# A nanobody meets a PTS EIIA domain

Let's begin with a histidine. It sits on a strand of our target, a PTS EIIA type-2 domain-containing protein from Planctomycetota, with positively charged side chains and a stretch of hydrophobic surface nearby. Facing it is a 124-residue nanobody.

Here is the target: MLLTDLLHPDCIEVPLVCKNKQDAIFQLIDTLAQKHNLTDAQQLKDAVWERENTRTTGMGFHIAIPHGKTSSCDKLIMGVGIPQEPLEFGSVDGKPVKLILLLISPADQTKEHIQVLSAVSRMLVIEDVREAFFHAKEKPEVYDLLVKYQPSD

And here is the starting nanobody: EVQLVESGGGVVQPGRSLRLSCAASGFTFSDYVMHWVRQAPGKGLEWIGYIDEGGSTFYNPSLKSLVTISRDDSTNTLYLQMNSLRAEDTAIYYCAKNAERGEDDPPIFFIDYWGKGTLVTVSS

Here is the predicted structure of the unmutated complex.
Amino acid sequence: MLLTDLLHPDCIEVPLVCKNKQDAIFQLIDTLAQKHNLTDAQQLKDAVWERENTRTTGMGFHIAIPHGKTSSCDKLIMGVGIPQEPLEFGSVDGKPVKLILLLISPADQTKEHIQVLSAVSRMLVIEDVREAFFHAKEKPEVYDLLVKYQPSD
Amino acid sequence: EVQLVESGGGVVQPGRSLRLSCAASGFTFSDYVMHWVRQAPGKGLEWIGYIDEGGSTFYNPSLKSLVTISRDDSTNTLYLQMNSLRAEDTAIYYCAKNAERGEDDPPIFFIDYWGKGTLVTVSS
């Protein structure tokens, strides 16, 4: 499964103009719900926010990977946001976030959910890859970086 | 209290090998993903690789041929074997602990504790 199979270019927000951590996550969820015609964006917001409040998904290195599972979607879908300004996220290393990668998965697809998050995480621990995403200015740049750096298997 | 203490650093000639150790305490070592990360002088952090709870490893592609990570759960020790060292491998090397994973979290990526590091200098 390629990450580009999960990400529609319209679900990329560059810049993501937001007030705080919750606003950033909720705007990305609204974008996903709009693009994928999801019937209950609030259920998605509740699921992702509940998971985020358990323990931050600000993984360090200026990256956050908010995620959630819901019965209201039938396939894995991804959103990407680059905040206009580095965003306080409560990350484990105490640093602000420069890239947000959001994953929403069907409740019955836990294996695929973990596989995608693992692929994203392995790609983004590479400094050169992170720096490339941090400097992207437009949606097509972000999409092309995903094509270039996504794990092929 | 979680503690990670690296050792084995020092001055080494180019082309030689070196093994670093990290003594871990204050948590159940065998339950956690462990990482090695390095920082060359004046540079950012460079992730080297991890070893998961079951002993499976994954490496930074640019370093994969040069490094091997292993763990000994009976002595709570993490190891980094480095071969064919070059001047650009001069860095402070950090042992790092992954946070506890939630049911739906990826198996890696939330480093919550870092060691103080051990300096490796590759110089003739």
């Amino acid at each position: 499964m390629l990450l580009t199979d999960l990400l529609h270019p319209d679900c990329i927000e560059v810049p993501l103009v937001c007030k705080n951590k919750q606003d950033a996550i909720f705007q990305l969820i609204d974008t996903l719900a709009q693009k994928h015609n999801l019937t209950d964006a609030q259920q998605l917001k509740d699921a992702v926010w509940e998971r985020e409040n358990t323990r931050t998904t600000g993984m360090g290195f200026h990256i956050a990977i908010p995620h959630g599972k819901t019965s209201s979607c039938d396939k894995l879908i991804m959103g990407v946001g680059i905040p206009q300004e580095p965003l306080e996220f409560g990350s484990v290393d105490g640093k602000p976030v420069k890239l947000i990668l959001l994953l929403i998965s069907p409740a019955d697809q836990t294996k695929e959910h973990i596989q995608v998050l693992s692929a994203v995480s392995r790609m983004l621990v590479i400094e050169d890859v992170r720096e490339a995403f941090f400097h992207a200015k437009e949606k097509p740049e972000v999409y092309d970086l995903l094509v270039k750096y996504q794990p092929s298997d | 209290e979680v503690q990670l203490v690296e050792s084995g650093g020092g001055v080494v000639q180019p082309g030689r090998s070196l093994r670093l150790s990290c003594a871990a305490s204050g948590f159940t070592f065998s339950d956690y993903v462990m990482h090695w990360v390095r920082q060359a002088p004046g540079k950012g952090l460079e992730w080297i690789g991890y070893i998961d709870e079951g002993g499976s490893t994954f490496y930074n592609p640019s370093l994969k041929s040069l490094v091997t990570i292993s763990r000994d759960d009976s002595t709570n020790t993490l190891y980094l074997q480095m071969n064919s060292l070059r001047a650009e491998d001069t860095a402070i090397y950090y042992c790092a602990k992954n946070a506890e994973r939630g049911e739906d979290d990826p198996p890696i990526f939330f480093i919550d504790y870092w060691g103080k590091g051990t300096l490796v200098t590759v110089s003739s």

Every structure and outcome we discuss is computed rather than measured, so real binding may differ. Residues are numbered sequentially along each chain, without an antibody numbering scheme.

That histidine is the target's H67. The nanobody reaches it with its long third binding loop, CDR3, where D105 forms a hydrogen bond to it and salt bridges to the target's R51 and R55. The next few loop residues lie across the target's T57 and M59 and along the helix bearing L117 through V125. The nanobody's framework joins in, meeting target residues F61, V125 and I126.

## CDR3 and the target's loop and helix

Our first candidate is F110Q, replacing a CDR3 phenylalanine that rests on the target's T57 and M59. Per the model, F110Q probably impairs recognition of the target. The variant cannot be placed reliably, so we have no new contacts to inspect. A reasonable inference is that a polar amide covers this methionine and threonine less well than a hydrophobic ring does.

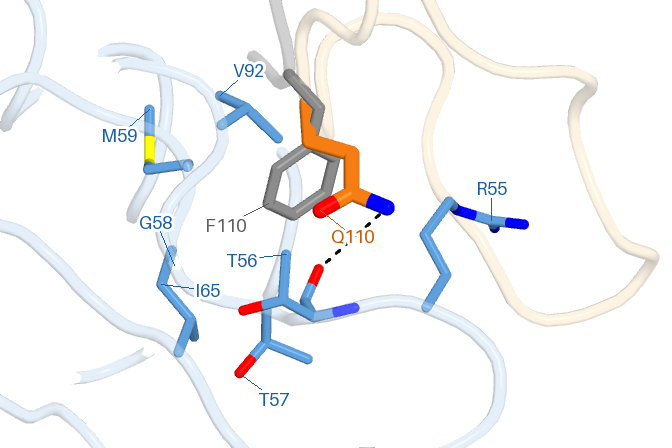
F110Q beside target residues T57, M59 and V92, with the old side chain in gray, the new one in orange and the target's residues in blue. Each close-up shows one of several predicted models, with close polar atoms joined by dashes; some don't hold up in repeat predictions, and the text doesn't count them.

We return to the start for P107Y. This CDR3 proline touches S118 on the target's helix. In predicted binding, the P107Y variant underperforms the best design so far. Again the placement is uncertain. Proline restricts the backbone, so a tyrosine may loosen the loop, or may simply be too large here.

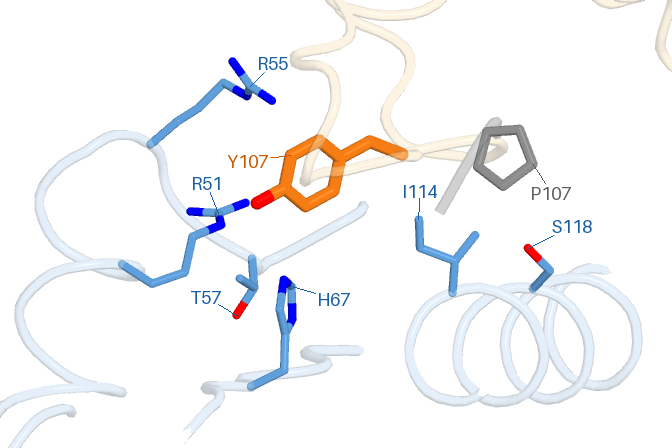
P107Y laid onto the earlier design's pose, with target residues including H67, I114 and S118.

Now take four substitutions together: F29I, G102L, D105E and F110M. In CDR1, F29 has no lasting contact with the target. In CDR3, G102 grazes the target's R55, D105 engages its two arginines and H67, and F110 covers its T57 and M59. For predicted binding, the combination is highly beneficial, and it becomes the best design so far.

L102 now lies against the target's R55. E105 keeps the links to target R51 and H67 and presses against both, though it lacks the R55 salt bridge. M110 extends its coverage to target G58 and V92. Nearby, the binder's P106 picks up target I114 and S118, while I108 leaves target S121 and R122. Leucine suits an arginine's hydrocarbon stem, and flexible methionine can follow an uneven surface. Either could help, but we cannot assign the credit, or even exclude I29, which stays off the interface.

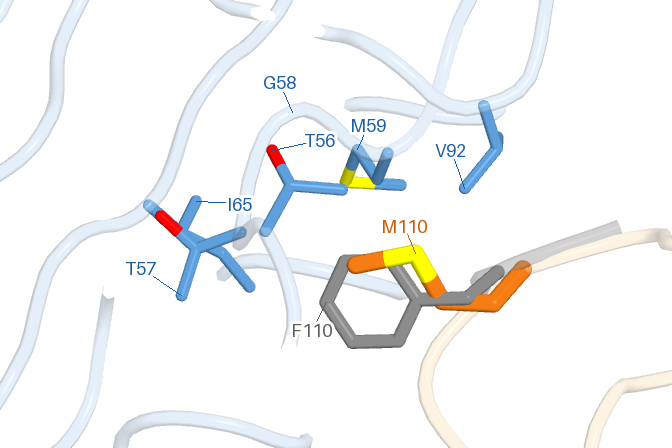
F110M with target residues T57, G58, M59 and V92.

## Around M59 and R55

Carrying all four forward, we try I108N. This CDR3 isoleucine currently leans on the target's I65. The predicted consequence of I108N is preserved binding, and the best design so far stays as it is. The asparagine only brushes target S121, and the binder's M110 loses target T57. In this setting, the isoleucine's contact appears dispensable.

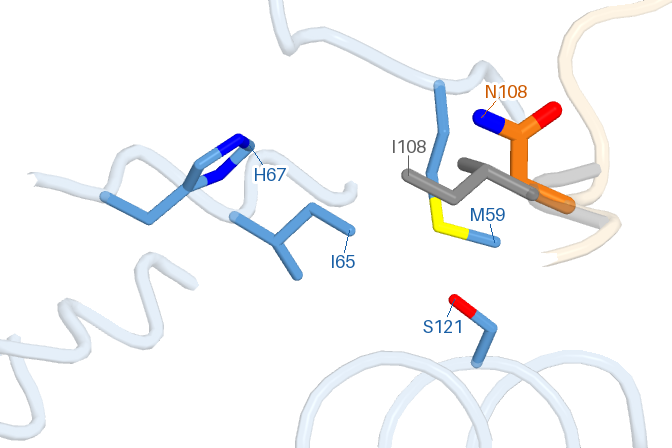
I108N among target residues M59, I65, H67 and S121.

Next door, F109Y adds a hydroxyl to a ring that sits among the target's M59, F61 and V125. Set against the best design so far, this variant is predicted to be the weaker binder. The tyrosine keeps target V125 but trades M59 and F61 for S121 and R122. Probably the hydroxyl is unwelcome in that hydrophobic patch, where it would have to give up its water.

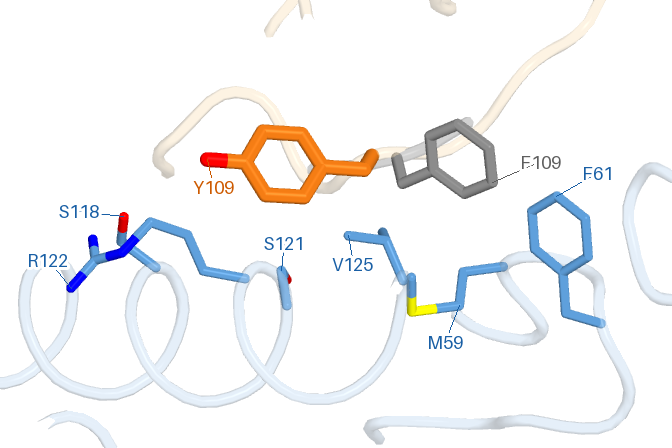
F109Y with target residues M59, F61, S121, R122 and V125.

What about I108P, again replacing the isoleucine on the target's I65? In the model, I108P renders the nanobody less potent at binding. The proline makes only a glancing contact with target R55. Asparagine also gives up I65 and is tolerated, so proline's constraint on the backbone is the likelier cause.

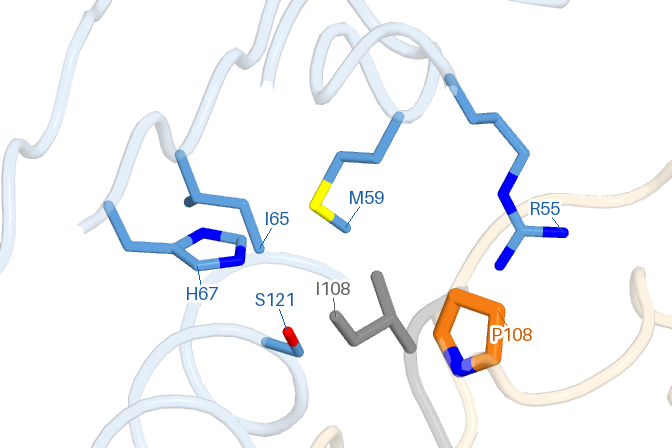
I108P with target residues R55, M59 and I65.

E100P puts a proline earlier in CDR3, where E100 makes a backbone hydrogen bond with the target's R55. Per the model, this probably leaves recognition intact, and we keep the glutamate. The hydrogen bond survives, while the binder's M110 gains target R55 and loses G58. This suggests that position 100 contributes mainly through its backbone.

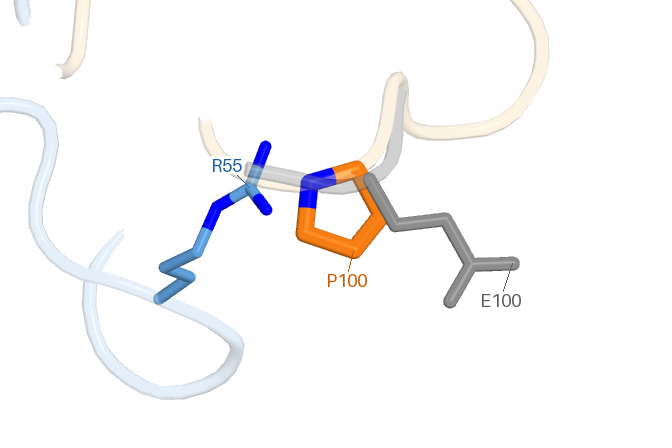
E100P beside the target's R55.

## CDR2, CDR3 and the helix around R122

Let's move to CDR2 for Y50W. The tyrosine has no persistent contact with the target. The Y50W variant's computed binding outperforms the best design so far, so we carry it forward. The tryptophan reaches the target's R122, and a broad aromatic face is a good partner for arginine's flat, charged end. That is the likely source of the gain. The binder's M110 also trades target G58 for R55, but we just saw that shift bring no benefit.

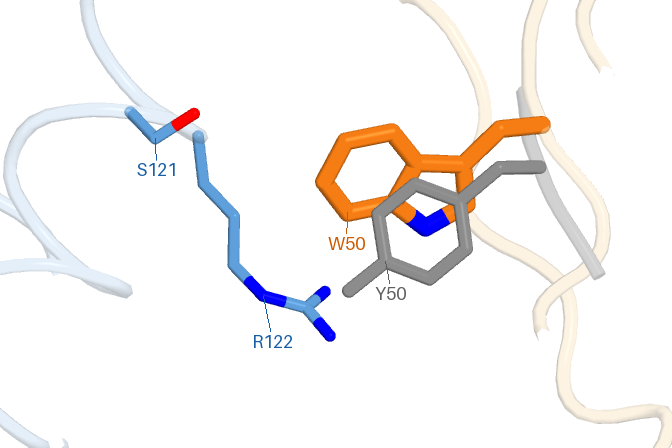
Y50W with target residues S121 and R122.

The next candidate combines F58M, D104I, I108L and F109M. CDR2's F58 lies on target R122, and CDR3's D104 forms a salt bridge with target K69 and touches T110. I108 meets target I65, while F109 occupies the hydrophobic patch and makes a backbone hydrogen bond with target S121. For predicted binding, this set is very harmful.

M58 still reaches target R122, but I104 moves to target I114 and cannot form a salt bridge. L108 turns to the helix, and M109 leaves the patch for target I65, L117 and R55. The binder's W50 and L102 lose their arginines too. Giving up both a charge pair and an aromatic anchor plausibly explains the result, though we cannot separate the four substitutions.

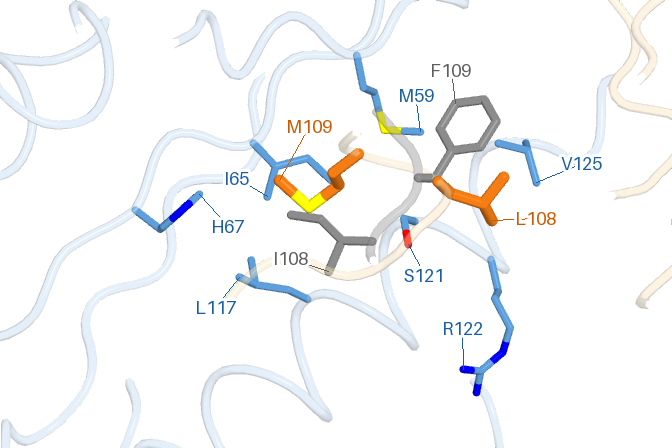
F109M and I108L, with the old binder laid onto the new pose, near target residues M59, I65, L117, S121 and V125.

Now we revisit I108N, this time with W50 in place and the isoleucine still against the target's I65. The predicted consequence is greatly strengthened binding, and this becomes the best design so far. N108 settles on target M59. Its neighbor F109 gives up the backbone hydrogen bond but adds close contacts with target I63, S121 and L124.

Perhaps the asparagine lets the loop seat that ring more fully. Notice that the same substitution was neutral earlier, and the backgrounds differ only by Y50W. The contacts do not reveal how the two positions are coupled, but a substitution's predicted value can evidently depend on its company.

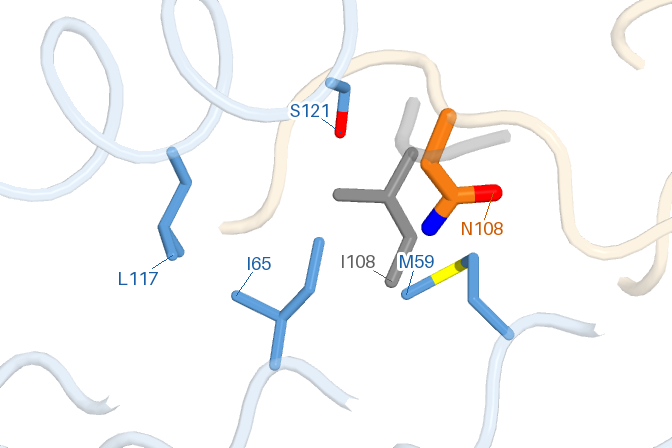
I108N with target residues M59, I65, L117 and S121.

## The hydrophobic patch and its surroundings

With N108 retained, consider F58T, L102I, F109W and D112E. F58 and L102 rest on target R122 and R55 respectively, F109 fills the patch, and D112, late in CDR3, skims target V92. Per the model, this combination probably impairs recognition severely.

W109 keeps the phenylalanine's partners, adds target G60 and forms a hydrogen bond to the backbone of target S121. I102 stays on its arginine, and E112 makes no stable contact. However, T58 hardly reaches target R122, and W50 loses it. Uncovering that arginine may be the cost, or the larger ring may be strained. Extra contacts at one position do not guarantee a better design.

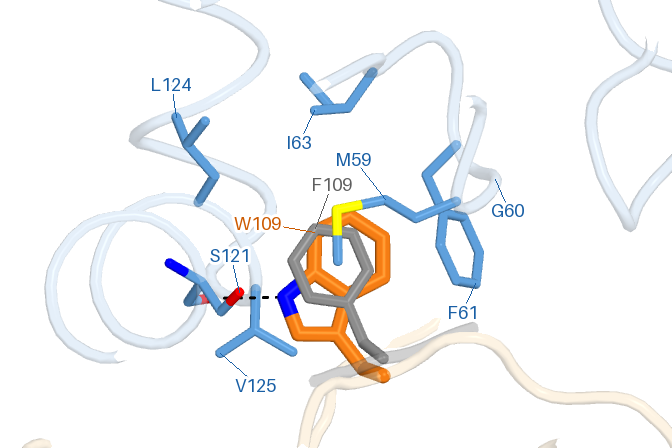
F109W among target residues M59, G60, F61, S121 and L124.

Next come W50Y, A99K, L102Y and N108W. W50 contacts the target's R122; in CDR3, A99 grazes its R55, L102 lies along that same arginine, and N108 touches its M59. In predicted binding, this variant falls far below the best design so far.

Y50 scarcely meets target R122. The enlarged side chains all find partners on the target: K99 reaches V92, Y102 spreads over R51, T54 and R55, and W108 over M59, I65 and S121. Meanwhile the binder's D104 and E105 gain salt bridges to arginines but lose target K69 and H67. The added bulk may displace the loop's acidic residues, and undoing Y50W probably contributes.

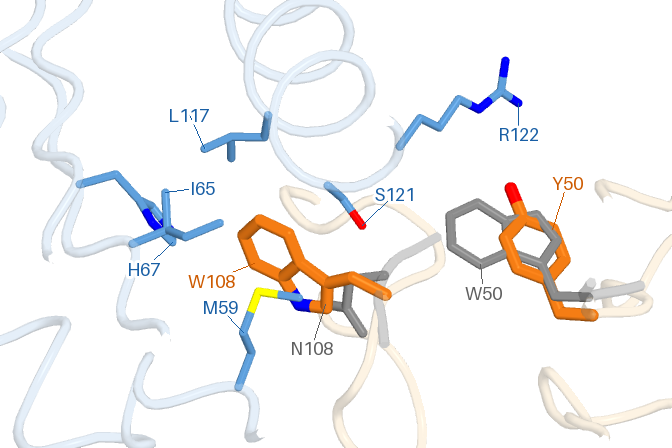
N108W and W50Y with target residues M59, I65, S121 and R122.

Another candidate brings E105D, N108P, F109L and M110F. E105 links target R51 and H67, N108 touches target M59, F109 sits in the patch, and M110 spans target R55, T56, T57, M59 and V92. For modelled binding, these substitutions are strongly harmful.

D105 pairs with target R51 and R55 but misses H67, and P108 moves to target S121. L109 lacks the contacts with target I63 and S121, and F110 covers only target T57 and M59. The binder's P106 also loses part of its hold on the helix. The loop seems to fit less closely overall, with no single substitution identifiable as the cause.

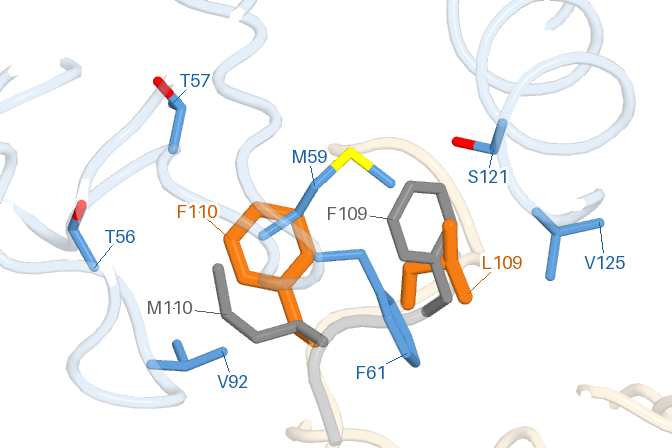
F109L and M110F with target residues T57, M59, F61 and V125.

We can look at F109L alone. Recall that the ring touches the target's M59, F61, I63, S121, L124 and V125. Built from the best design so far, the F109L variant is expected to be the weaker binder. Of those partners, leucine keeps only M59, F61 and V125, and the binder's N108 and M110 lose contacts as well. Being hydrophobic is apparently not enough; the ring's size and flatness seem to matter.

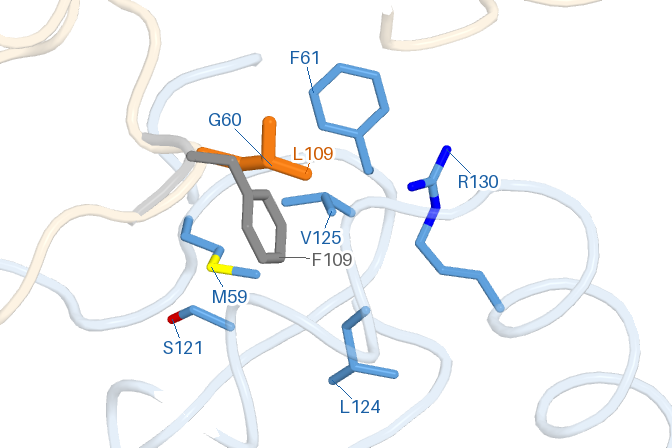
F109L with target residues M59, F61, L124 and V125.

And F109Y, replacing the same ring in the same patch, now alongside W50 and N108? In the prediction, it renders the nanobody much less potent at binding. Tyrosine retains most of the contacts and even forms a hydrogen bond to the backbone of target L124. But it loses target I63, and the binder's N108 comes off target M59. Tyrosine has now fared worse in both backgrounds, suggesting that this patch accommodates a hydroxyl poorly.

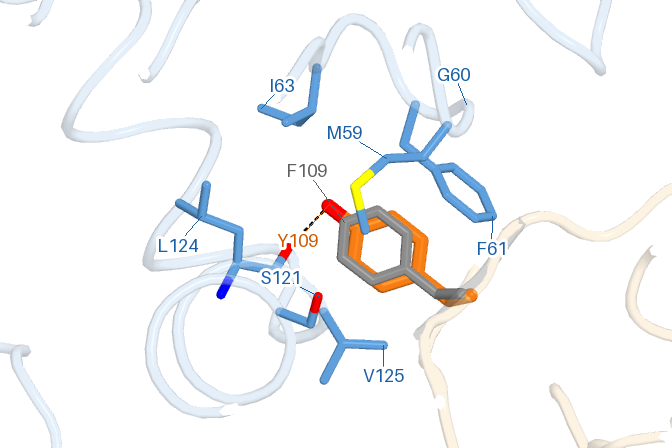
F109Y with target residues M59, F61, I63 and L124.

Now take F58D, L102I, M110L and I111F. F58 and L102 cover target R122 and R55, M110 stretches across the target loop around T57, and CDR3's I111 touches target F61. Per the model, the set probably impairs recognition greatly. No dependable arrangement of the complex emerges, so contacts cannot tell us why. Removing an aromatic partner for R122 while reshaping several hydrophobic side chains may disturb the fit too much.

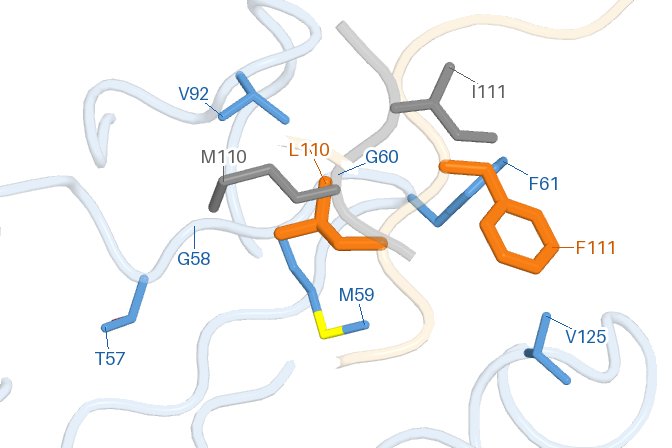
M110L and I111F with target residues T57, M59, F61 and V92.

## The middle of CDR3

P106L replaces a proline that nestles against I114, L117 and S118 on the target's helix. The variant's predicted binding underperforms the best design so far. Leucine contacts target R55 instead, and the whole nanobody shifts. Its W50 gains target S121 and V125, while framework residues W47 and P61 lose target I126. The proline likely both shapes the loop and fits the helix.

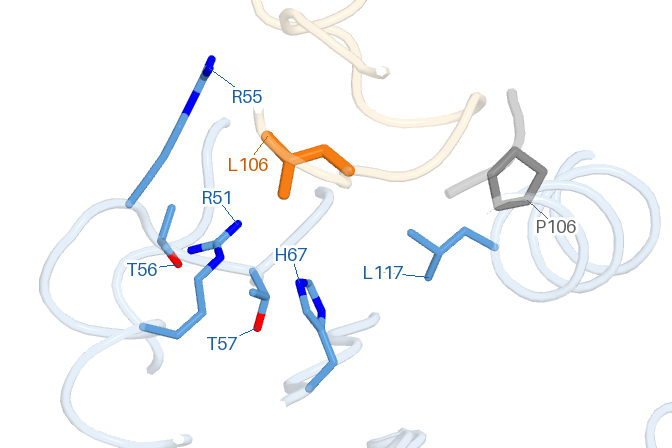
P106L, with the old binder laid onto the new pose, near target residues R51, R55, H67 and L117.

D104V replaces the aspartate that pairs with the target's K69 and touches its T110. For predicted binding, D104V is very harmful. The model finds no trustworthy placement for this variant. Valine cannot complement a lysine's charge, so the missing salt bridge is a natural explanation, consistent with the earlier candidate containing D104I.

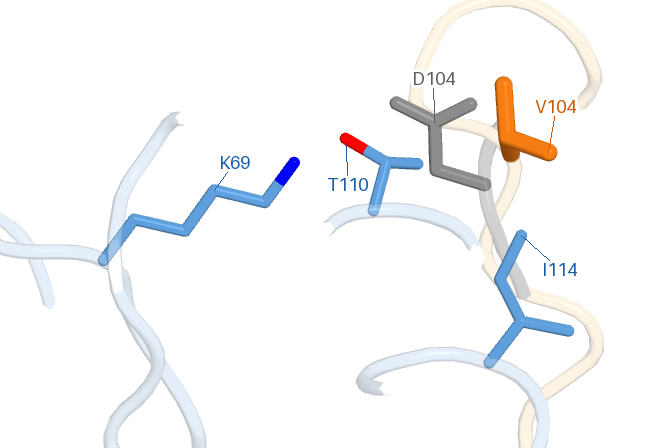
D104V with target residues K69, T110 and I114.

## The whole interface

The best design overall comes from the second test of I108N. It carries F29I, Y50W, G102L, D105E, I108N and F110M, has a confidently modelled interface, and is predicted to bind far better than the start.

Here is its sequence: EVQLVESGGGVVQPGRSLRLSCAASGFTISDYVMHWVRQAPGKGLEWIGWIDEGGSTFYNPSLKSLVTISRDDSTNTLYLQMNSLRAEDTAIYYCAKNAERLEDEPPNFMIDYWGKGTLVTVSS

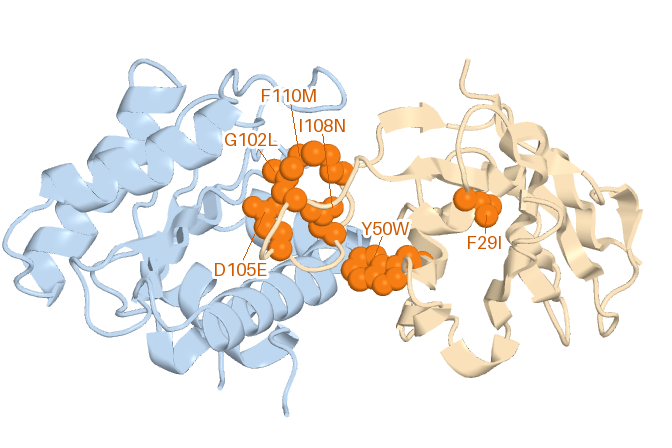
The final complex, with the target in pale blue, the binder in pale orange and the side chains that differ from the start as orange spheres.

So what does this target want? At the hydrophobic patch formed by its M59, F61, I63, L124 and V125, the predictions favor phenylalanine at binder position 109. Beside it they favor asparagine at 108, at least once tryptophan at 50 joins F58 against the target's R122. They also favor keeping the binder's prolines at 106 and 107, and an aspartate at 104 facing the target's K69.

The preferred design has glutamate at 105 for target R51 and H67, leucine at 102 along target R55, and flexible methionine at 110 across the target's loop, though these are supported only as a group. Framework residues, including L45 and W47, complete the interface around target F61, V125 and I126, and remain untested.

What the predictions discourage is tyrosine or leucine at binder position 109, proline at 108, glutamine at 110, and any of the tested combinations that uncover the target's R122. Above all, they favor keeping both the charge at 104 and the plain aromatic ring at 109.